Client: The target is the UPF0342 protein lmo2223 from Listeriaceae, and the site lies mostly on its helices, with a short stretch of loop.

Target sequence: MAVNIYDLAHDLDKGIRETPEFISLQDAYREVNENADAKAKFERFRDVQVTIQEKQMTGQEIDDETVDVAQQVAQEVQENELIVKLMEKEQAMSTIINDLNRIIMTPLQDLYNVAND

Starting minibinder, 92 residues: SPITKRQFVYYFFGIHGAIRKIRKMDIDGDPNAAEALRKYIKEFRERLAIVEKASREQPEPNAGEEYLIKQYRINIKQFEGALENAEIAERQ

Predicted starting complex, target first:
Amino acid sequence: MAVNIYDLAHDLDKGIRETPEFISLQDAYREVNENADAKAKFERFRDVQVTIQEKQMTGQEIDDETVDVAQQVAQEVQENELIVKLMEKEQAMSTIINDLNRIIMTPLQDLYNVAND
Amino acid sequence: SPITKRQFVYYFFGIHGAIRKIRKMDIDGDPNAAEALRKYIKEFRERLAIVEKASREQPEPNAGEEYLIKQYRINIKQFEGALENAEIAERQ
């Protein structure tokens, strides 16, 4: 009797959605998006992050004015309780997903370790 | 003495980008994921060492550096976990 692996995957999807971590993440996203000030600050944070990442990828340094703006944006994000909460919930959820991916990979990990013996 | 403003900015903004990159690599099944993860782990370990040294050399705690130390340790663990999965895919 063959297991329908996709039924199990749909059960996992449903289970993830019911976790307190996922519900907390949804709530944190909603709170930021419903607060105009927090939303604007989080959007500027992402814009600065893209700028810095692009400069790093091309080997360019950001100028002193951009460093000053980025420092101010970082401070604003760290002082905003809604954004801090969102970033913490994102990290908690990412940890859970990483753990689940590791569990899913164990059959292949076990197979390859035995084959190498 | 504390890390420079420029170092703080680069390190602070790197935390958020790392979380998004891990999720994207896991979802996409990127064939170069193991190589990218080894690079991130090396870079993040180097950044952590710099911040830890600066923190030890200061008589008073620096909240920004303490935040970076905490977050970089978490990020490195996440990258290491993802690397184990990526190395399985690389062997195929």

How do the two meet?

Consultant: All structures and binding outcomes here are computed predictions, not measurements. On binder helix 1, V9, F12, F13 and H16 cover a patch that includes target F45, I52, A70 and A74, while binder K5 and R6 form salt bridges with target D68 and D64. Binder helix 3 runs along the target from Q91 to Y112. This design is the first template, and a substitution is carried forward only if it brings a predicted gain.

Client: What does Y10K do?

Consultant: Predicted binding is about the same. In helix 1, Y10 rests against target I52, Q56 and I62 and hydrogen bonds to the I62 backbone, whereas lysine only grazes Q56. The tyrosine's contacts look substantial but appear to be dispensable. With no gain, the template keeps Y10.

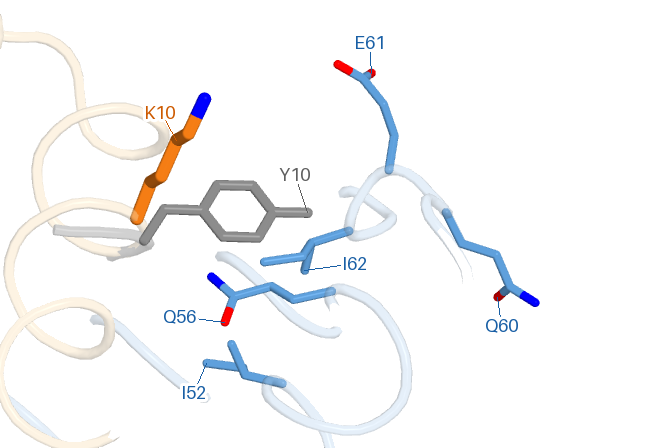
Y10K with target I52, Q56 and I62, showing the old side chain in gray, the new one in orange and target residues in blue. Only one of the repeated predictions is pictured each time, with dashes for its possible hydrogen bonds; some don't hold up in repeat predictions, and the text doesn't count them.

Client: And R23H, farther along that helix?

Consultant: There is no real change in predicted binding. R23 only brushes target E90 and S94, and histidine finds no lasting contact, so there seems to be little to lose. Binder H16 also trades its packing against target Q49 for M87.

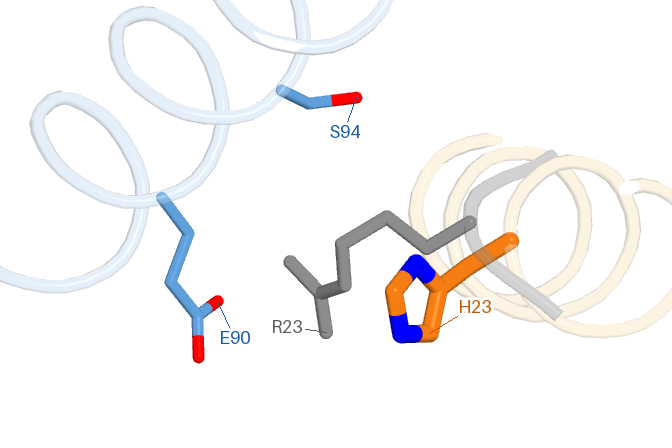
R23H with target E90 and S94.

Client: How does F12P fare?

Consultant: It is predicted to bind far more weakly. F12 lies against target F45, A74 and Q78, and the proline variant cannot be placed reliably on the target. Proline removes the aromatic ring and lacks the backbone NH that a helix needs for hydrogen bonding, so lost packing, a distorted helix 1 or both could be responsible.

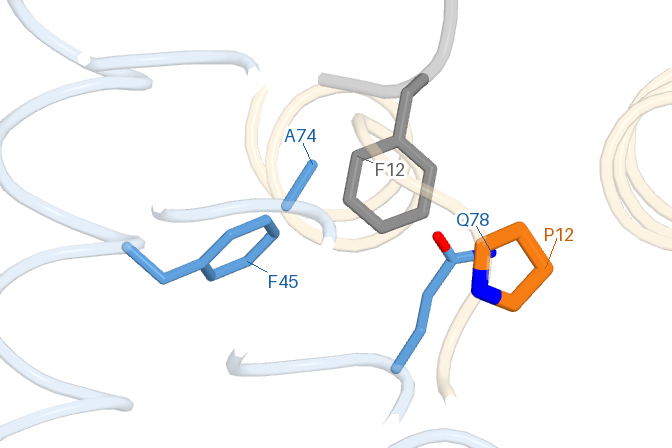
F12P laid onto the template's pose, with target F45, A74 and Q78.

Client: What about F8R?

Consultant: This variant is predicted to bind about as tightly as the template. F8, in helix 1, touches target A74, while arginine has no steady partner. Elsewhere, binder I19 meets target S94, binder Q78 meets target N98, and binder H16 shifts from target Q49 to M87. Either the ring contributes little or those adjustments make up for it.

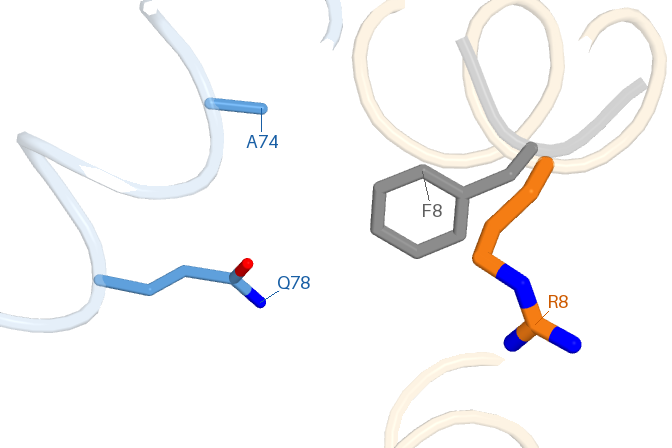
F8R with target A74 and Q78.

Client: What happens with F13Y?

Consultant: Predicted binding holds level. F13 reaches from helix 1 into a largely nonpolar pocket formed by target F45, V48, Q49, I52, A70, V73 and A74. Tyrosine keeps that packing except at V73 and adds hydrogen bonds to the backbone of A70 and A74. Those bonds may only repay the cost of taking its hydroxyl out of water. F13 stays.

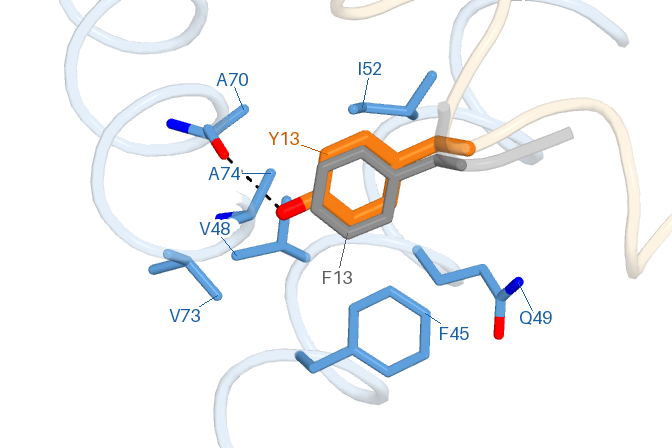
F13Y among target F45, V48, I52, A70, V73 and A74.

Client: And R6K?

Consultant: It gives neither a predicted gain nor a loss. R6, early in helix 1, forms a salt bridge with target D64 and a hydrogen bond to the backbone of target I62. Lysine instead pairs with target E61 and leans on V67. This acidic stretch seems able to offer a partner to either positive side chain.

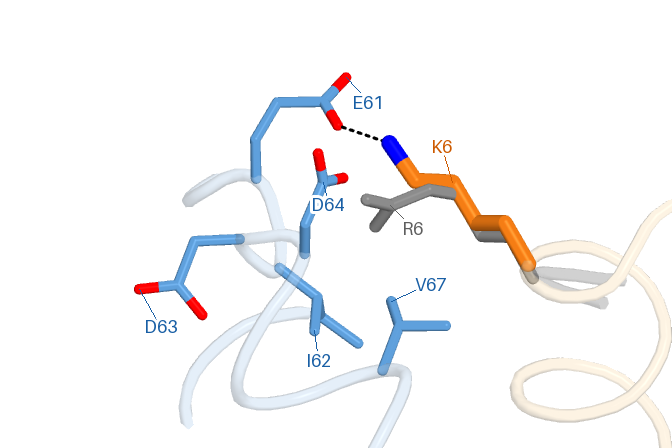
R6K with target E61, I62, D64 and V67.

Client: How does F13I compare with the template?

Consultant: It is predicted to bind more weakly. Isoleucine still reaches target F45, Q49 and I52, but gives up V48, A70, V73 and A74. Binder I74 also loses contact with target Q91. The shorter, branched side chain probably cannot span the pocket, which suggests that being hydrophobic is not enough here.

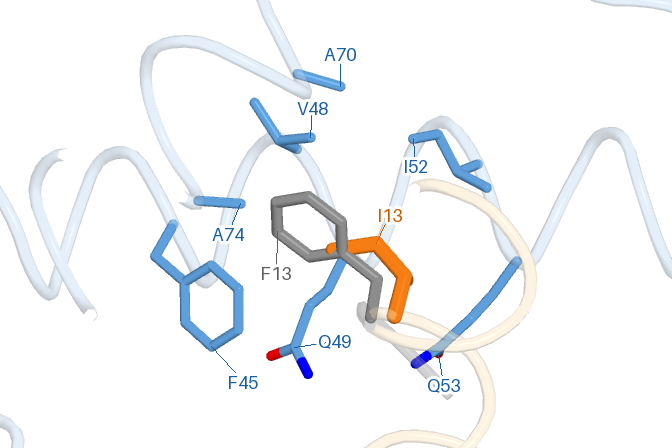
F13I among target F45, V48, Q49, I52, A70 and A74.

Client: What does G81A do in helix 3?

Consultant: It leaves predicted binding essentially unchanged. Neither glycine nor alanine makes steady contact with the target. Alanine generally suits a helix better, but no such benefit shows here.

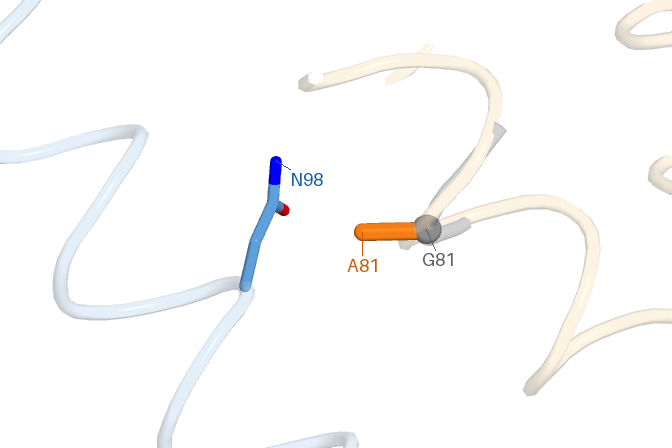
G81A with target N98.

Client: What about R23Y?

Consultant: The prediction is on a par with the template. Where arginine skims target E90 and S94, tyrosine settles against target I97. That adds a nonpolar contact, but apparently not one worth more than what it replaces.

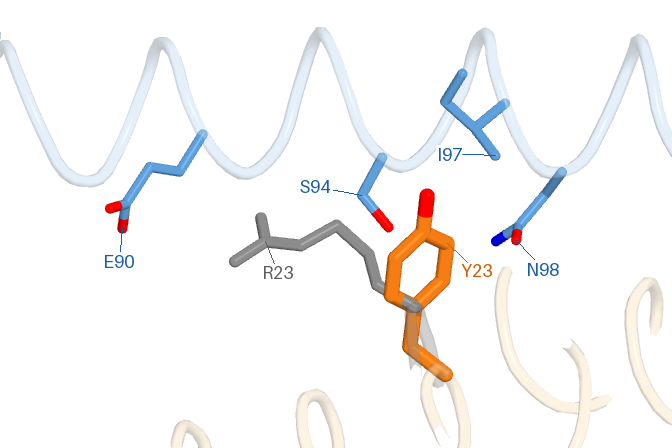
R23Y with target E90, S94, I97 and N98.

Client: And I19F?

Consultant: Expected binding hardly moves. I19, in helix 1, has no steady target contact. The larger phenylalanine reaches target S94, and binder Q78 gains a hydrogen bond to the backbone of target Q91. A small polar serine probably offers a ring little surface to bury.

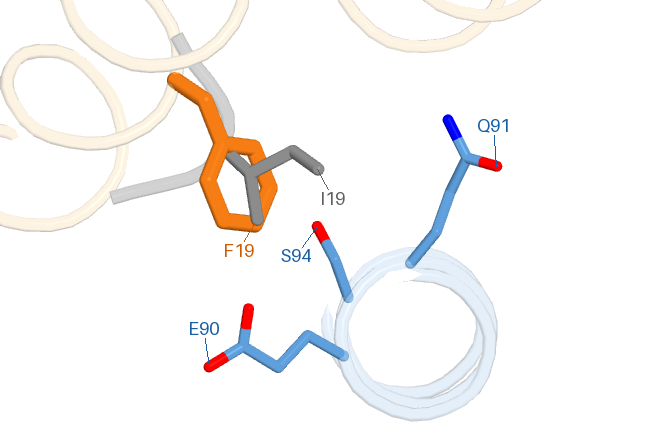
I19F with target E90, Q91 and S94.

Client: What is the result for F13L?

Consultant: It brings a large predicted loss. Phenylalanine fills the pocket between target F45 and A74, but with leucine no dependable bound arrangement emerges. Since tyrosine is tolerated and both aliphatic residues fall short, the pocket seems to favor a flat aromatic ring. The contacts do not explain why leucine fares worse than isoleucine.

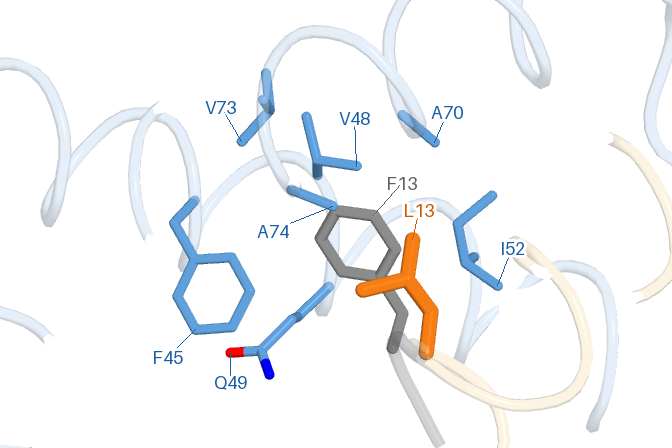
F13L with target F45, V48, I52, A70, V73 and A74.

Client: How about R47S, in helix 2?

Consultant: This variant is predicted to bind more tightly, and it becomes the template. R47 makes only glancing contact with target Q56, and serine has no steady contact. The differences appear elsewhere: binder R23 forms a salt bridge with target E90, binder R20 lies against target R46, and binder H16 replaces its packing on target Q49 with a hydrogen bond from its own backbone. Binder I88 loses touch with target Y112. Removing a long, charged side chain may let helix 1 settle differently, though that is an inference.

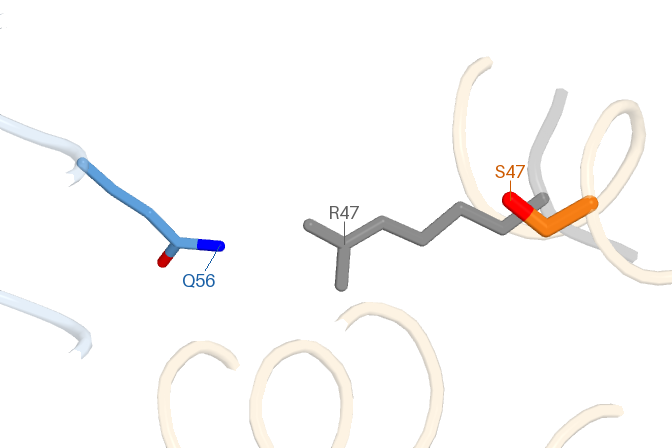
R47S with target Q56.

Client: With S47 in place, what does H16Y do?

Consultant: The result is a predicted loss. H16 sits against target F45, with its backbone hydrogen bonded to target Q49. Tyrosine touches both but lacks that bond. Binder R20 also leaves target R46, and the salt bridge from binder R23 to target E90 disappears, although binder I88 regains target Y112. The bigger ring may push helix 1 out of the seating that comes with R47S, so H16 stays.

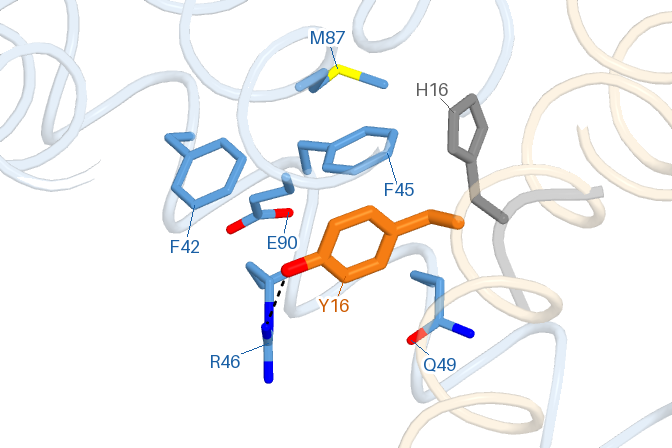
H16Y with target F45, R46, Q49, M87 and E90.

Client: And R23E?

Consultant: Binding is predicted to be weaker. In this template, R23 lies against target E90, forms a salt bridge with it and hydrogen bonds to its backbone. Glutamate replaces all that with a negative charge beside another, and binder R91 loses contact with target Y112. Repulsion and the missing bridge are the likely causes. The tolerated histidine and tyrosine fit this reading, since neither is negative and both are compared with a template that lacks the bridge.

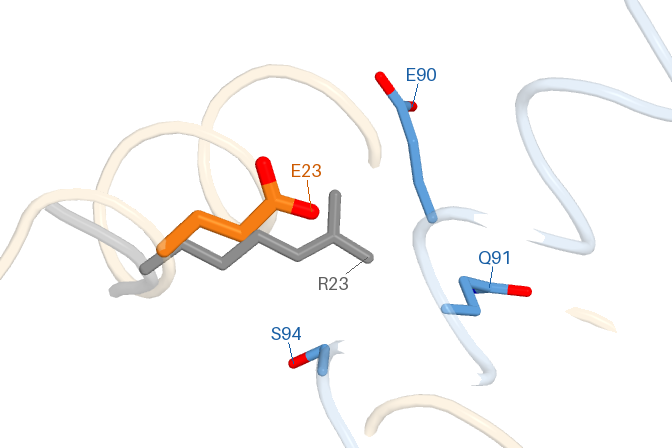
R23E with target E90, Q91 and S94.

Client: What happens with F12S?

Consultant: It is predicted to bind more weakly. F12 here covers target F45, A74, V77 and Q78, while serine scarcely reaches A74. Binder R23 also loses its salt bridge with target E90. New contacts from binder R20, Q78 and N85 to target Q49, N98 and R102, respectively, do not make up the difference. Alongside F12P, this suggests that the ring's packing matters in itself, with proline probably adding damage to the helix.

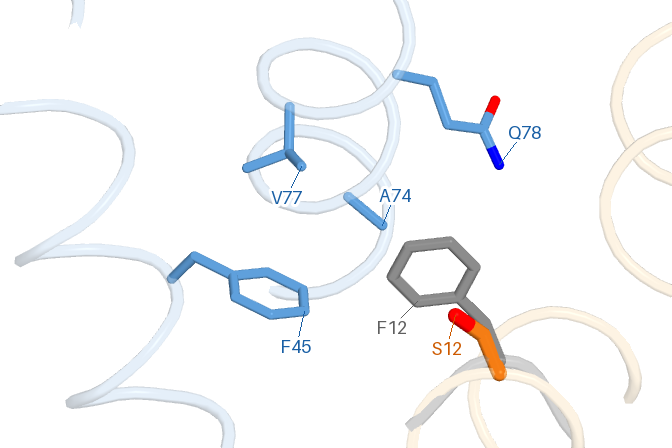
F12S with target F45, A74, V77 and Q78.

Client: How does N32R fare?

Consultant: It gives a predicted gain and is carried forward. Position 32 lies in a binder loop, where neither asparagine nor arginine makes steady target contact. Elsewhere, binder Q78 loses a hydrogen bond to the backbone of target Q91, so the contacts do not explain the gain. An effect on the loop's shape or a long-range attraction to the acidic target is possible, but unproven.

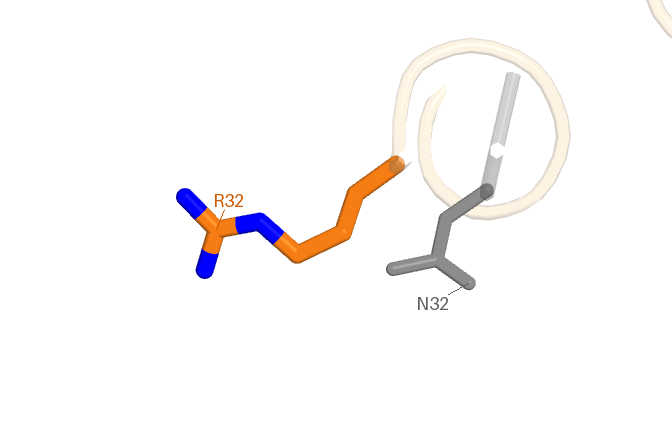
N32R, with no target residue close enough to be drawn.

Client: Which design is best overall?

Consultant: R47S/N32R, which is predicted to bind far more tightly than the starting design, with a confidently modelled interface.

Its sequence is: SPITKRQFVYYFFGIHGAIRKIRKMDIDGDPRAAEALRKYIKEFRESLAIVEKASREQPEPNAGEEYLIKQYRINIKQFEGALENAEIAERQ

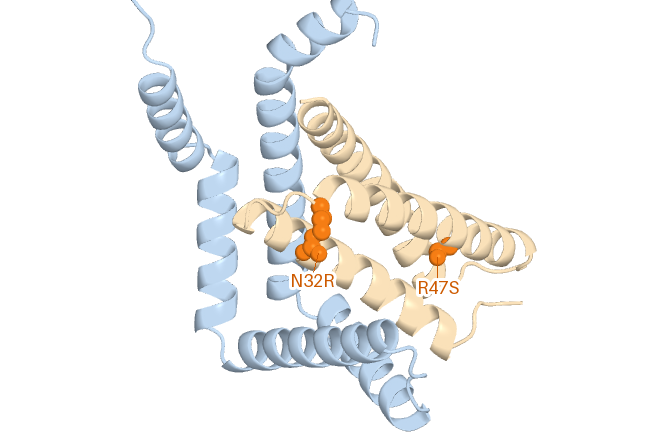
The whole final complex, with the target in pale blue, the binder in pale orange and the R47S/N32R side chains as orange spheres.

Client: So what does this target want from a binder?

Consultant: The predictions favor two aromatic anchors on binder helix 1: phenylalanine at 12, against target F45, A74 and Q78, and phenylalanine or tyrosine at 13, in the pocket lined by target F45, V48, I52 and A70. They prefer histidine to tyrosine at binder position 16, and arginine at 23 suits target E90. Either arginine or lysine serves at binder position 6, while positions 8 and 10 can each give up their ring.

Helix 3 supplies the other contact surface, with binder Q78 hydrogen bonding to target T95 and binder I88 against target M105, L108, Q109 and Y112, though no variant tests those positions. The predictions also favor serine at binder position 47 and arginine at 32, neither in steady contact with the target, so positions outside the interface deserve attention. What they disfavor in the binder is proline or serine at 12, isoleucine or leucine at 13, tyrosine at 16, and a negative charge at 23 facing target E90.